# Side-chain requirements of a minibinder against LolD

This site on LolD, the ATP-binding protein of the bacterial lipoprotein-releasing system, poses a mixed chemical problem. Aromatic and aliphatic side chains lie among acidic residues, amides and a histidine, spread over loops and helices. A binder has to cover the nonpolar surface while accommodating polar groups that otherwise bond to water.

Target sequence: MSRGLSVFTRDLIKNYPMGTGEVAVLKGISLEIRPGKLVALTGESGAGKSTLLHILGTVDRSSGGTVRIGDQNLEEQPERIRASFRNRFIGFIFQFHHLLPEFTALENVLVPSWIQGGPENRLLERGKYLLDRMGLGHRLQHRPSELSGGEQQRVAIARALLQEPGLVLADEPTGNLDTHTSLEVFSLLKEMNKEEGMTVVLATHNAHLAGLADRIIHLKDGLLGESSTGTEEPAPMEERKNGGMGN

Starting binder, 70 residues: SLLESLYKLLYAVPKEDRKEVKKAIKKAMKENGRFDEEGNRKVKEEVKEFVRQYEKENGKDFGIDLDKIL

Backbone model:
Amino acid sequence: MSRGLSVFTRDLIKNYPMGTGEVAVLKGISLEIRPGKLVALTGESGAGKSTLLHILGTVDRSSGGTVRIGDQNLEEQPERIRASFRNRFIGFIFQFHHLLPEFTALENVLVPSWIQGGPENRLLERGKYLLDRMGLGHRLQHRPSELSGGEQQRVAIARALLQEPGLVLADEPTGNLDTHTSLEVFSLLKEMNKEEGMTVVLATHNAHLAGLADRIIHLKDGLLGESSTGTEEPAPMEERKNGGMGN
Amino acid sequence: SLLESLYKLLYAVPKEDRKEVKKAIKKAMKENGRFDEEGNRKVKEEVKEFVRQYEKENGKDFGIDLDKIL
Repeated sequence: MSRGLSVFTRDLIKNYPMGTGEVAVLKGISLEIRPGKLVALTGESGAGKSTLLHILGTVDRSSGGTVRIGDQNLEEQPERIRASFRNRFIGFIFQFHHLLPEFTALENVLVPSWIQGGPENRLLERGKYLLDRMGLGHRLQHRPSELSGGEQQRVAIARALLQEPGLVLADEPTGNLDTHTSLEVFSLLKEMNKEEGMTVVLATHNAHLAGLADRIIHLKDGLLGESSTGTEEPAPMEERKNGGMGN
Repeated sequence: SLLESLYKLLYAVPKEDRKEVKKAIKKAMKENGRFDEEGNRKVKEEVKEFVRQYEKENGKDFGIDLDKIL
């Protein structure tokens, strides 16, 4: 039914070596995100937002605690298995898009299918659909130099959605865009979240954009703020309290 | 990351030669269809070898430190 993957952490810790000791970047993060929610992760630079996203995205490993994406605990799996899960189920959107300059918009969207493989005809049609959905149906064959910054970022969103991920992690996805363009790009991501049902965790320092999310999780110095530990309930299909559905 | 490295390479290559480098990138990605660090390394190695051979065969010098970019 739902494509969205849940996110669960308990006492999540991340340390990095520094000299003869360590620097604690995440100091015990416990959170739950229900499938299909768009959640904003806020906090100042250096609060640990990118580190948290990289761990949730299986790009980096925690130093301690529990991490589950859906029902999967990938922290103890070999890198090949983590990479396979990441490439099939996790989409990433970065502040700097790294669209390949000689590749068309459509080719840039299709890059994940070239690496992972898969039914090329279905993924080609999905790539076209995603670009059309991003308002770029007339720009499939254009190169990044022929696109605005906002259009380039919308291509990067389409690329992240190509493999029908259950979790999308966005790290300042509109951070290089002006205010108006940032709202447009964010709105398209939110529309896709509603239509396709993936879970989205979006790191941003933009309070206005964060206010448009389903929930705000605030991070300060590697710890959650008070409002970030609240319990979420999915909306019940028949309006039941507690244990409802997220429809 | 792989995409960042390839992005930098393509901007460093002269425009008239980018089409051939693009073809090598696409081929390397399809041949090494692994989604891990080893697959990424193989793509980078194949692209580096192509660019070096392309420079030699066409009498070109892009002035690129391929080991640094990739």

All structures and effects described here are model predictions, and none has been tested experimentally. Each mutant is built on and compared with the working design, the best variant up to that point. Replacements are always in the binder.

## Helices 1 and 2 against the target's His98 loop and Trp114

Carrying Lys30Met, the binder is predicted to attach about as firmly as the starting design. Lys30, in helix 2, rests against target Trp114, whereas methionine only grazes Trp114 and Gly117. Binder Phe35 also picks up contacts with target Ala83 and Ser84, with no net benefit, and lysine stays.

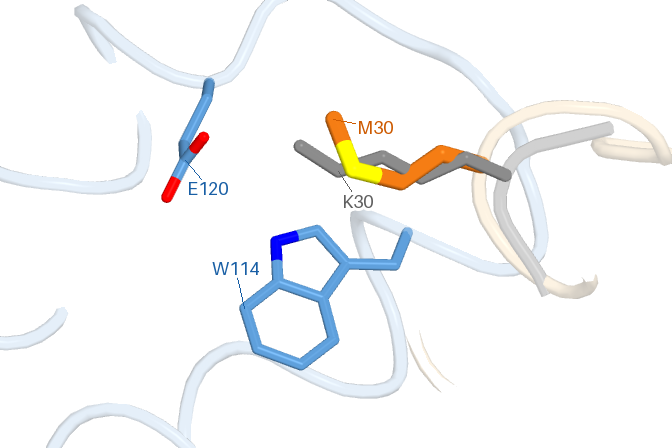
Lys30Met near target Trp114 and Glu120, with the old side chain in gray, the new one in orange and target residues in blue. Dashes in these pictures mark polar contacts in a single prediction; the discussion ignores those that don't recur across predictions.

For Tyr7Glu, the computed result is a large gain in binding. The helix 1 tyrosine lies against target Phe96, His98 and Leu99. Glutamate touches only His98 but forms a hydrogen bond to it, while binder Met29 loses contact with target Ile115. A polar partner for the histidine appears to be worth more than broad aromatic coverage. This mutant becomes the working design.

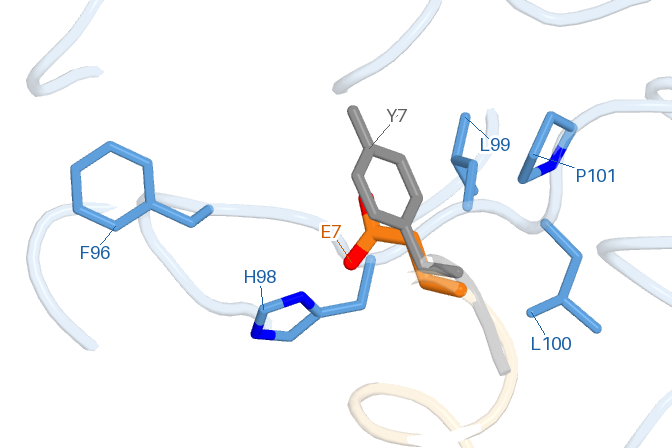
Tyr7Glu with target Phe96, His98 and Leu99.

Bearing Leu10Glu + Asn32Glu, the binder is expected to bind far less strongly. Leu10, in helix 1, covers target Pro101 and Phe103. Glutamate still reaches both and also meets target Glu102, probably placing a carboxylate against nonpolar rings and a like charge. Position 32, in helix 2, has no stable target contact in either form. Position 10 is therefore the likelier cause, though the pair does not isolate it, and neither replacement is kept.

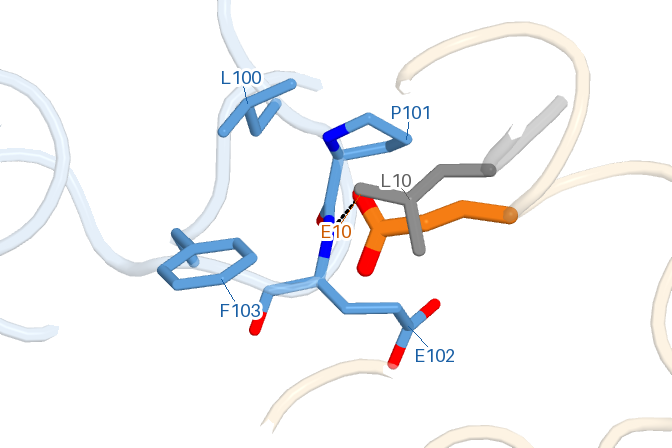
Leu10Glu with target Pro101, Glu102 and Phe103.

Leu10Val is predicted to make the binder much less effective at binding. The shorter valine retains target Pro101 but no longer reaches Phe103, and its branching is less suited to a helix. Nonpolar character alone seems insufficient here, so leucine remains.

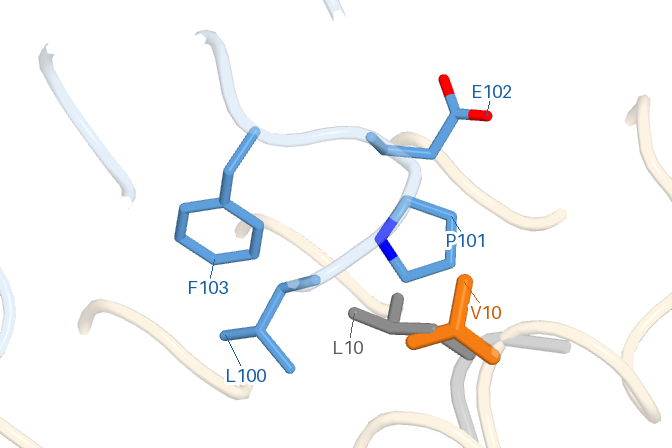
Leu10Val beside the target segment from Leu100 to Phe103.

Adding Lys30Phe should weaken binding, according to the model. The ring only brushes target Trp114, Gly118 and Pro119, where lysine lies steadily along Trp114. A new contact between binder Lys26 and target Phe103 does not compensate. The rigid ring may fit this position less well than a flexible chain, and it is not adopted.

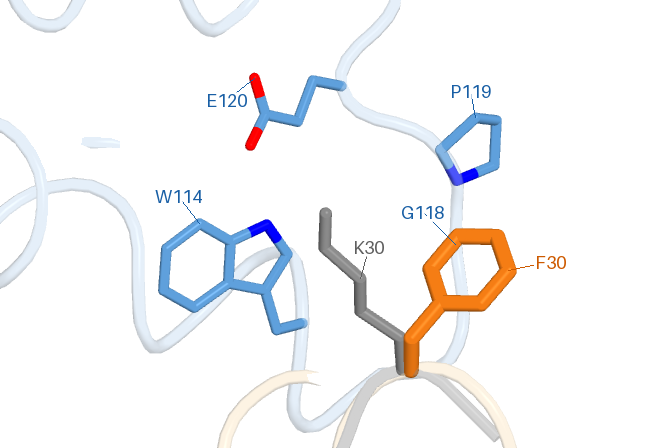
Lys30Phe with target Trp114, Gly118 and Pro119.

The model indicates that Glu4Asp likely diminishes binding. Both residues touch target His98 from helix 1, and aspartate even adds a hydrogen bond to it. The contacts do not explain the loss, and Glu4 is retained.

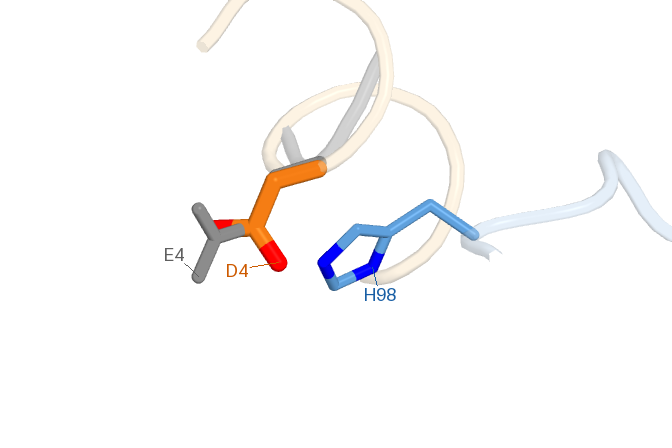
Glu4Asp next to target His98.

With Asn32His, the binder is predicted to hold the target about equally firmly. Neither side chain engages the target consistently, and binder Met29 merely trades target Val111 for Ile115. The working design is unchanged.

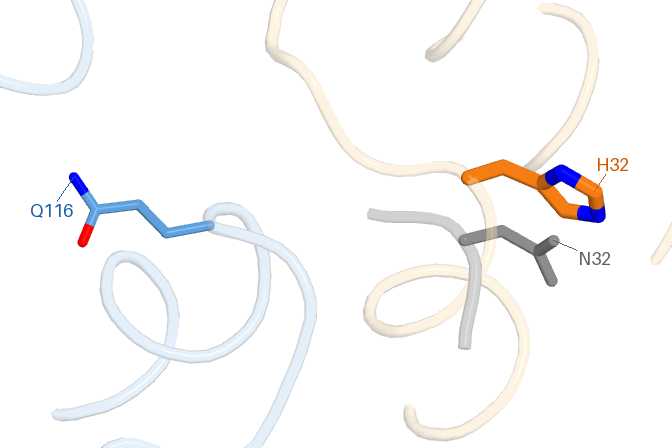
Asn32His with target Gln116.

## Helix 3, the preceding loop and helix 1

For Glu37Arg + Val43Ile, modelled binding improves over the working design. Both positions lie in helix 3 and initially lack stable target contacts. Arg37 now lightly touches target Glu79, a plausible charge match, while Ile43 stays off the interface. Elsewhere, binder Met29 regains target Ile115, and binder Arg34 forms a backbone-to-backbone hydrogen bond with that same residue. The gain cannot be assigned to either replacement alone, and both are carried forward.

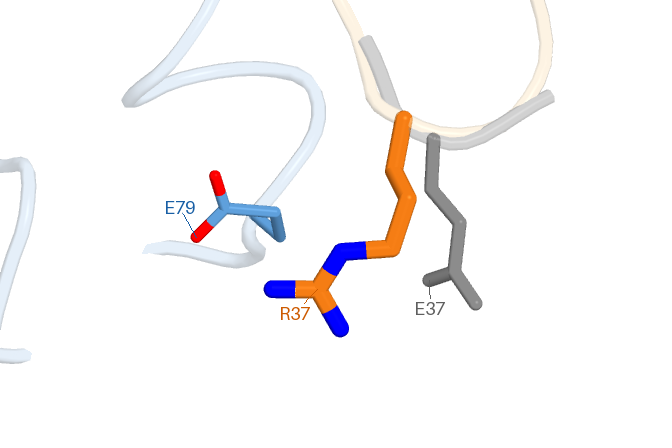
Glu37Arg with target Glu79.

Bearing Glu7Ile + Asp36Trp, the binder has a much lower predicted affinity. Isoleucine spreads along target His98 through Pro101 but cannot make glutamate's hydrogen bond to His98. In the binder's loop, Asp36 skims target Arg80 and Ala83, whereas tryptophan finds no steady partner. Binder Phe35 also stops packing against target Asn87, although binder Lys26 gains a salt bridge to target Glu107. The result fits a need for a polar residue at position 7, but the loop replacement may contribute. Both are dropped.

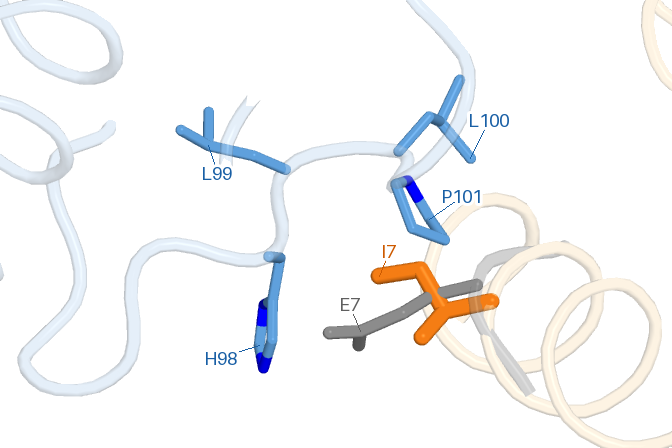
Glu7Ile with target His98, Leu99, Leu100 and Pro101.

Leu2Val is expected to leave the binder less effective at binding. Leu2, near the start of helix 1, has a glancing contact with target Ile115 that valine lacks, and binder Leu3 loses its contact with target Leu100. These nonpolar losses apparently outweigh a new salt bridge from binder Arg18 to target Glu102 and a contact from binder Asp36 to target Ala83. Leu2 stays.

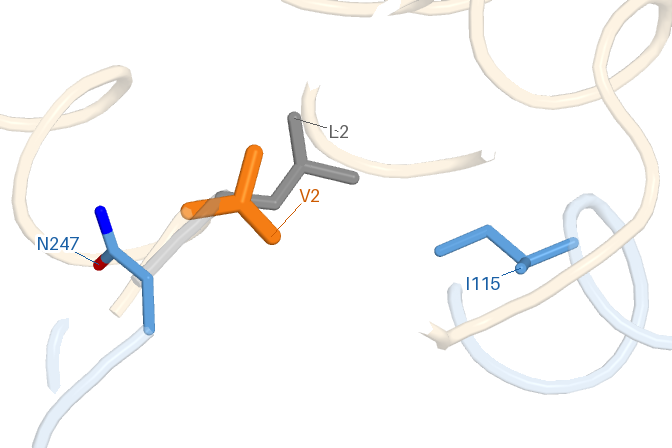
Leu2Val with target Ile115 and Asn247.

Adding Leu3Pro is predicted to make binding far weaker. Leucine sits against target Leu100 and Arg159, while proline makes only marginal contact with His98 and Leu100. The lost packing is a plausible cause, and proline may also alter the first turn of helix 1. The replacement is not kept.

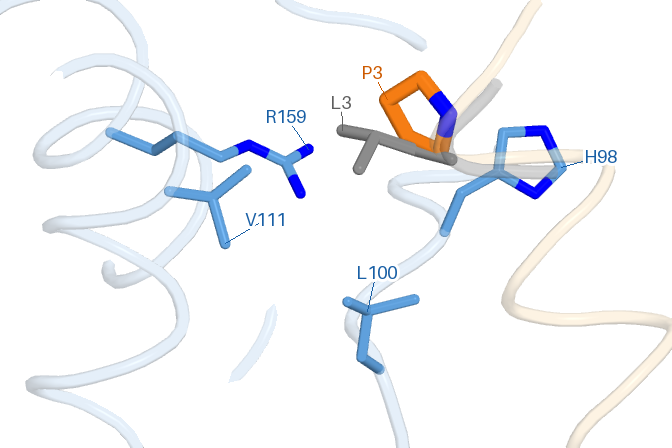
Leu3Pro with target His98, Leu100 and Arg159.

## Helix 2 against target Glu107 and Trp114

According to the model, Lys22Arg likely reduces binding sharply. Both residues hydrogen-bond to the backbone of target Glu102, lie against Glu102 and Phe103, and form a salt bridge with Glu107, so the local contacts do not explain the result. The backbone bond between binder Arg34 and target Ile115 disappears, which may mean that the bulkier guanidinium group shifts the binder. Lys22 remains.

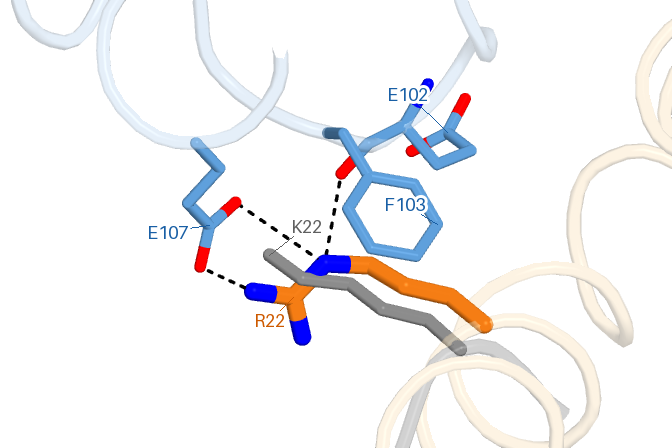
Lys22Arg with target Glu102, Phe103 and Glu107.

Carrying Lys30Met, the present working design is predicted to attach with about the same firmness. In this background methionine keeps lysine's contact with target Trp114 and adds one with Glu120. Together with the earlier methionine result, this suggests that the positive charge is dispensable. With nothing gained, lysine is retained.

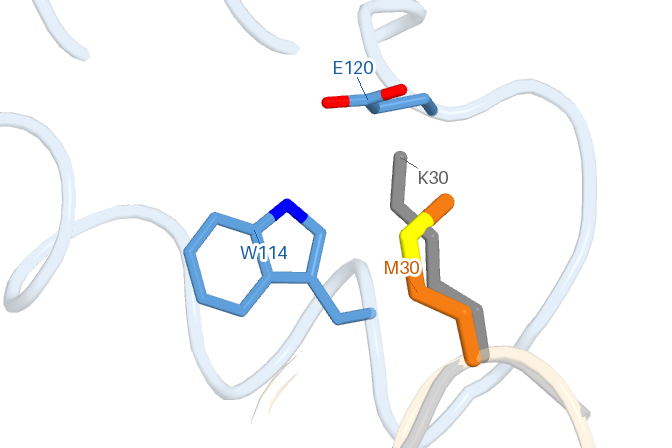
Lys30Met beside target Trp114 and Glu120.

## The loop at target Asn87 and the helical contacts around Phe103

For Phe35Gly, the calculation gives a gain in binding. Phenylalanine, in the loop between helices 2 and 3, leans on target Asn87 and hydrogen-bonds to it through the backbone. Glycine gives up the packing, keeps the hydrogen bond and adds a backbone-to-backbone bond with target Ile115. Binder Lys26 also gains contact with target Phe103 and a salt bridge to Glu107. Glycine's small size and conformational freedom probably let the loop settle closer, and this mutant becomes the working design.

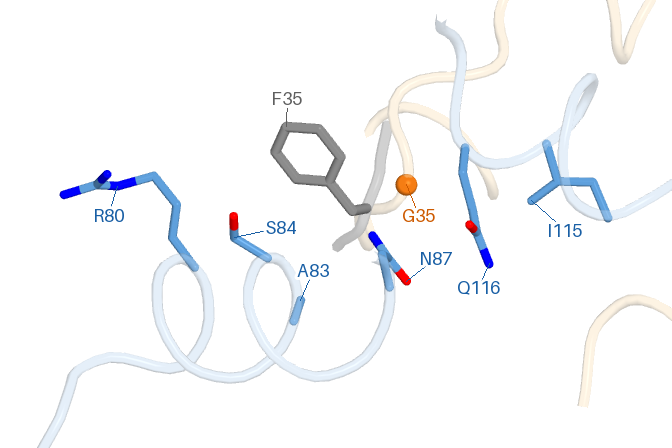
Phe35Gly with target Ala83, Asn87, Ile115 and Gln116.

Bearing Glu7Asn + Leu10Val, the binder is computed to bind less strongly. Asparagine still touches target His98 but hydrogen-bonds to the backbone of Leu99 instead. Valine again misses target Phe103, while binder Leu3 gains contact with target Val111. The loss is milder than for Leu10Val alone, but the backgrounds differ, so asparagine cannot be credited with a rescue. Neither replacement is adopted.

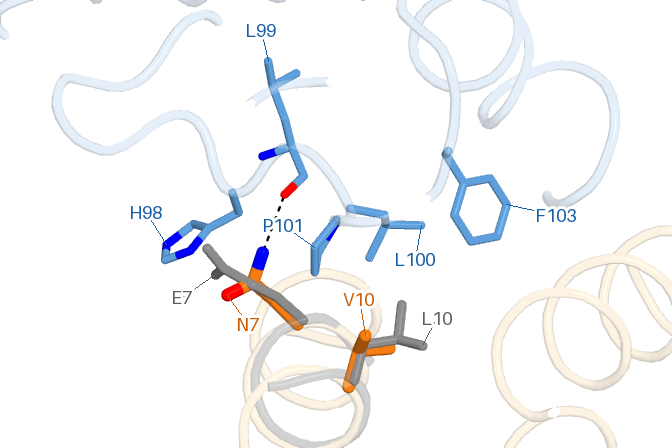
Glu7Asn + Leu10Val with target His98, Leu99, Pro101 and Phe103.

Tyr11Lys + Gly35Asp is predicted to render the design a weaker binder. In helix 1, lysine preserves tyrosine's contact with target Pro101. In the loop, aspartate touches target Asn87 but loses glycine's hydrogen bonds to Asn87 and Ile115. Binder Arg34 also loses its bond to target Ile115, and binder Lys26 leaves target Phe103. Disturbed loop geometry is a reasonable explanation, although removing the tyrosine ring may matter too. The working design stands.

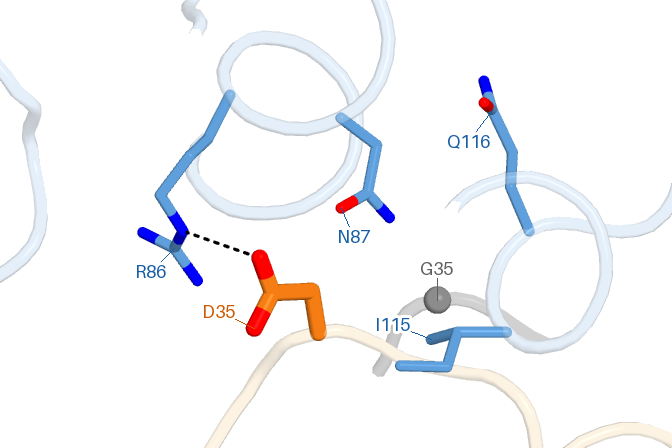
Gly35Asp with target Arg86, Asn87, Ile115 and Gln116.

Adding Lys22Asn + Lys30Phe is expected to weaken binding greatly. Asparagine stays against target Glu102 and Phe103 but, being neutral, cannot form the salt bridge to Glu107. Phe30 keeps contact with target Trp114 and adds Glu120. Elsewhere, binder Leu10 exchanges target Phe103 for Leu100, binder Lys26 leaves target Trp114, and binder Arg37 settles against target Glu79. The missing salt bridge probably matters, but Lys30Phe is unfavorable alone in an earlier background, so both may contribute. Neither is kept.

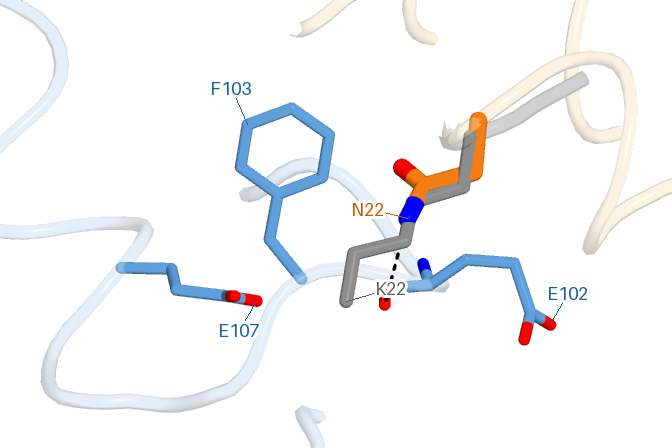
Lys22Asn with target Glu102, Phe103 and Glu107.

## The interface as a whole

The best design carries Tyr7Glu + Phe35Gly + Glu37Arg + Val43Ile. It is predicted to bind far better than the start, and its interface is modelled with confidence.

Final sequence: SLLESLEKLLYAVPKEDRKEVKKAIKKAMKENGRGDREGNRKIKEEVKEFVRQYEKENGKDFGIDLDKIL

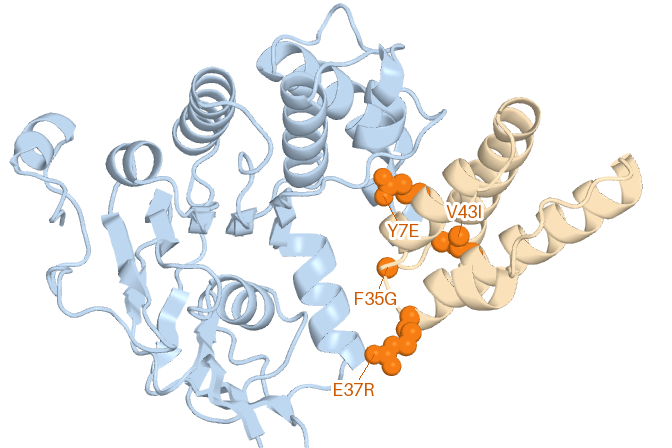
The final complex, with the target in pale blue, the binder in pale orange and side chains that differ from the start as orange spheres.

In helix 1, the predictions favor glutamate at position 7, hydrogen-bonded to target His98, and glutamate over aspartate at position 4. They favor leucine at positions 2, 3 and 10, covering target Ile115, Leu100 and the Pro101–Phe103 pair, respectively.

In helix 2, they favor lysine at position 22, paired with target Glu107, a residue that binder Lys26 also engages. Binder Ile25 and Met29 cover nonpolar surface, though neither they nor Lys26 are varied here. Position 30 accepts a flexible lysine or methionine beside target Trp114. In the following loop, glycine at 35 is favored, apparently because it lets the backbone bond to both Asn87 and Ile115 of the target. Binder Arg37 and Ile43 are supported only as a pair.

The predictions argue against shortening the interface leucines, proline at 3, tyrosine at 7 and phenylalanine at 30. Less directly, the double mutants disfavor isoleucine at 7, asparagine at 22 and acidic residues at 10 and 35. Even conservative replacements such as Lys22Arg and Glu4Asp lower predicted binding, which suggests that this site selects for side-chain length and shape as well as charge.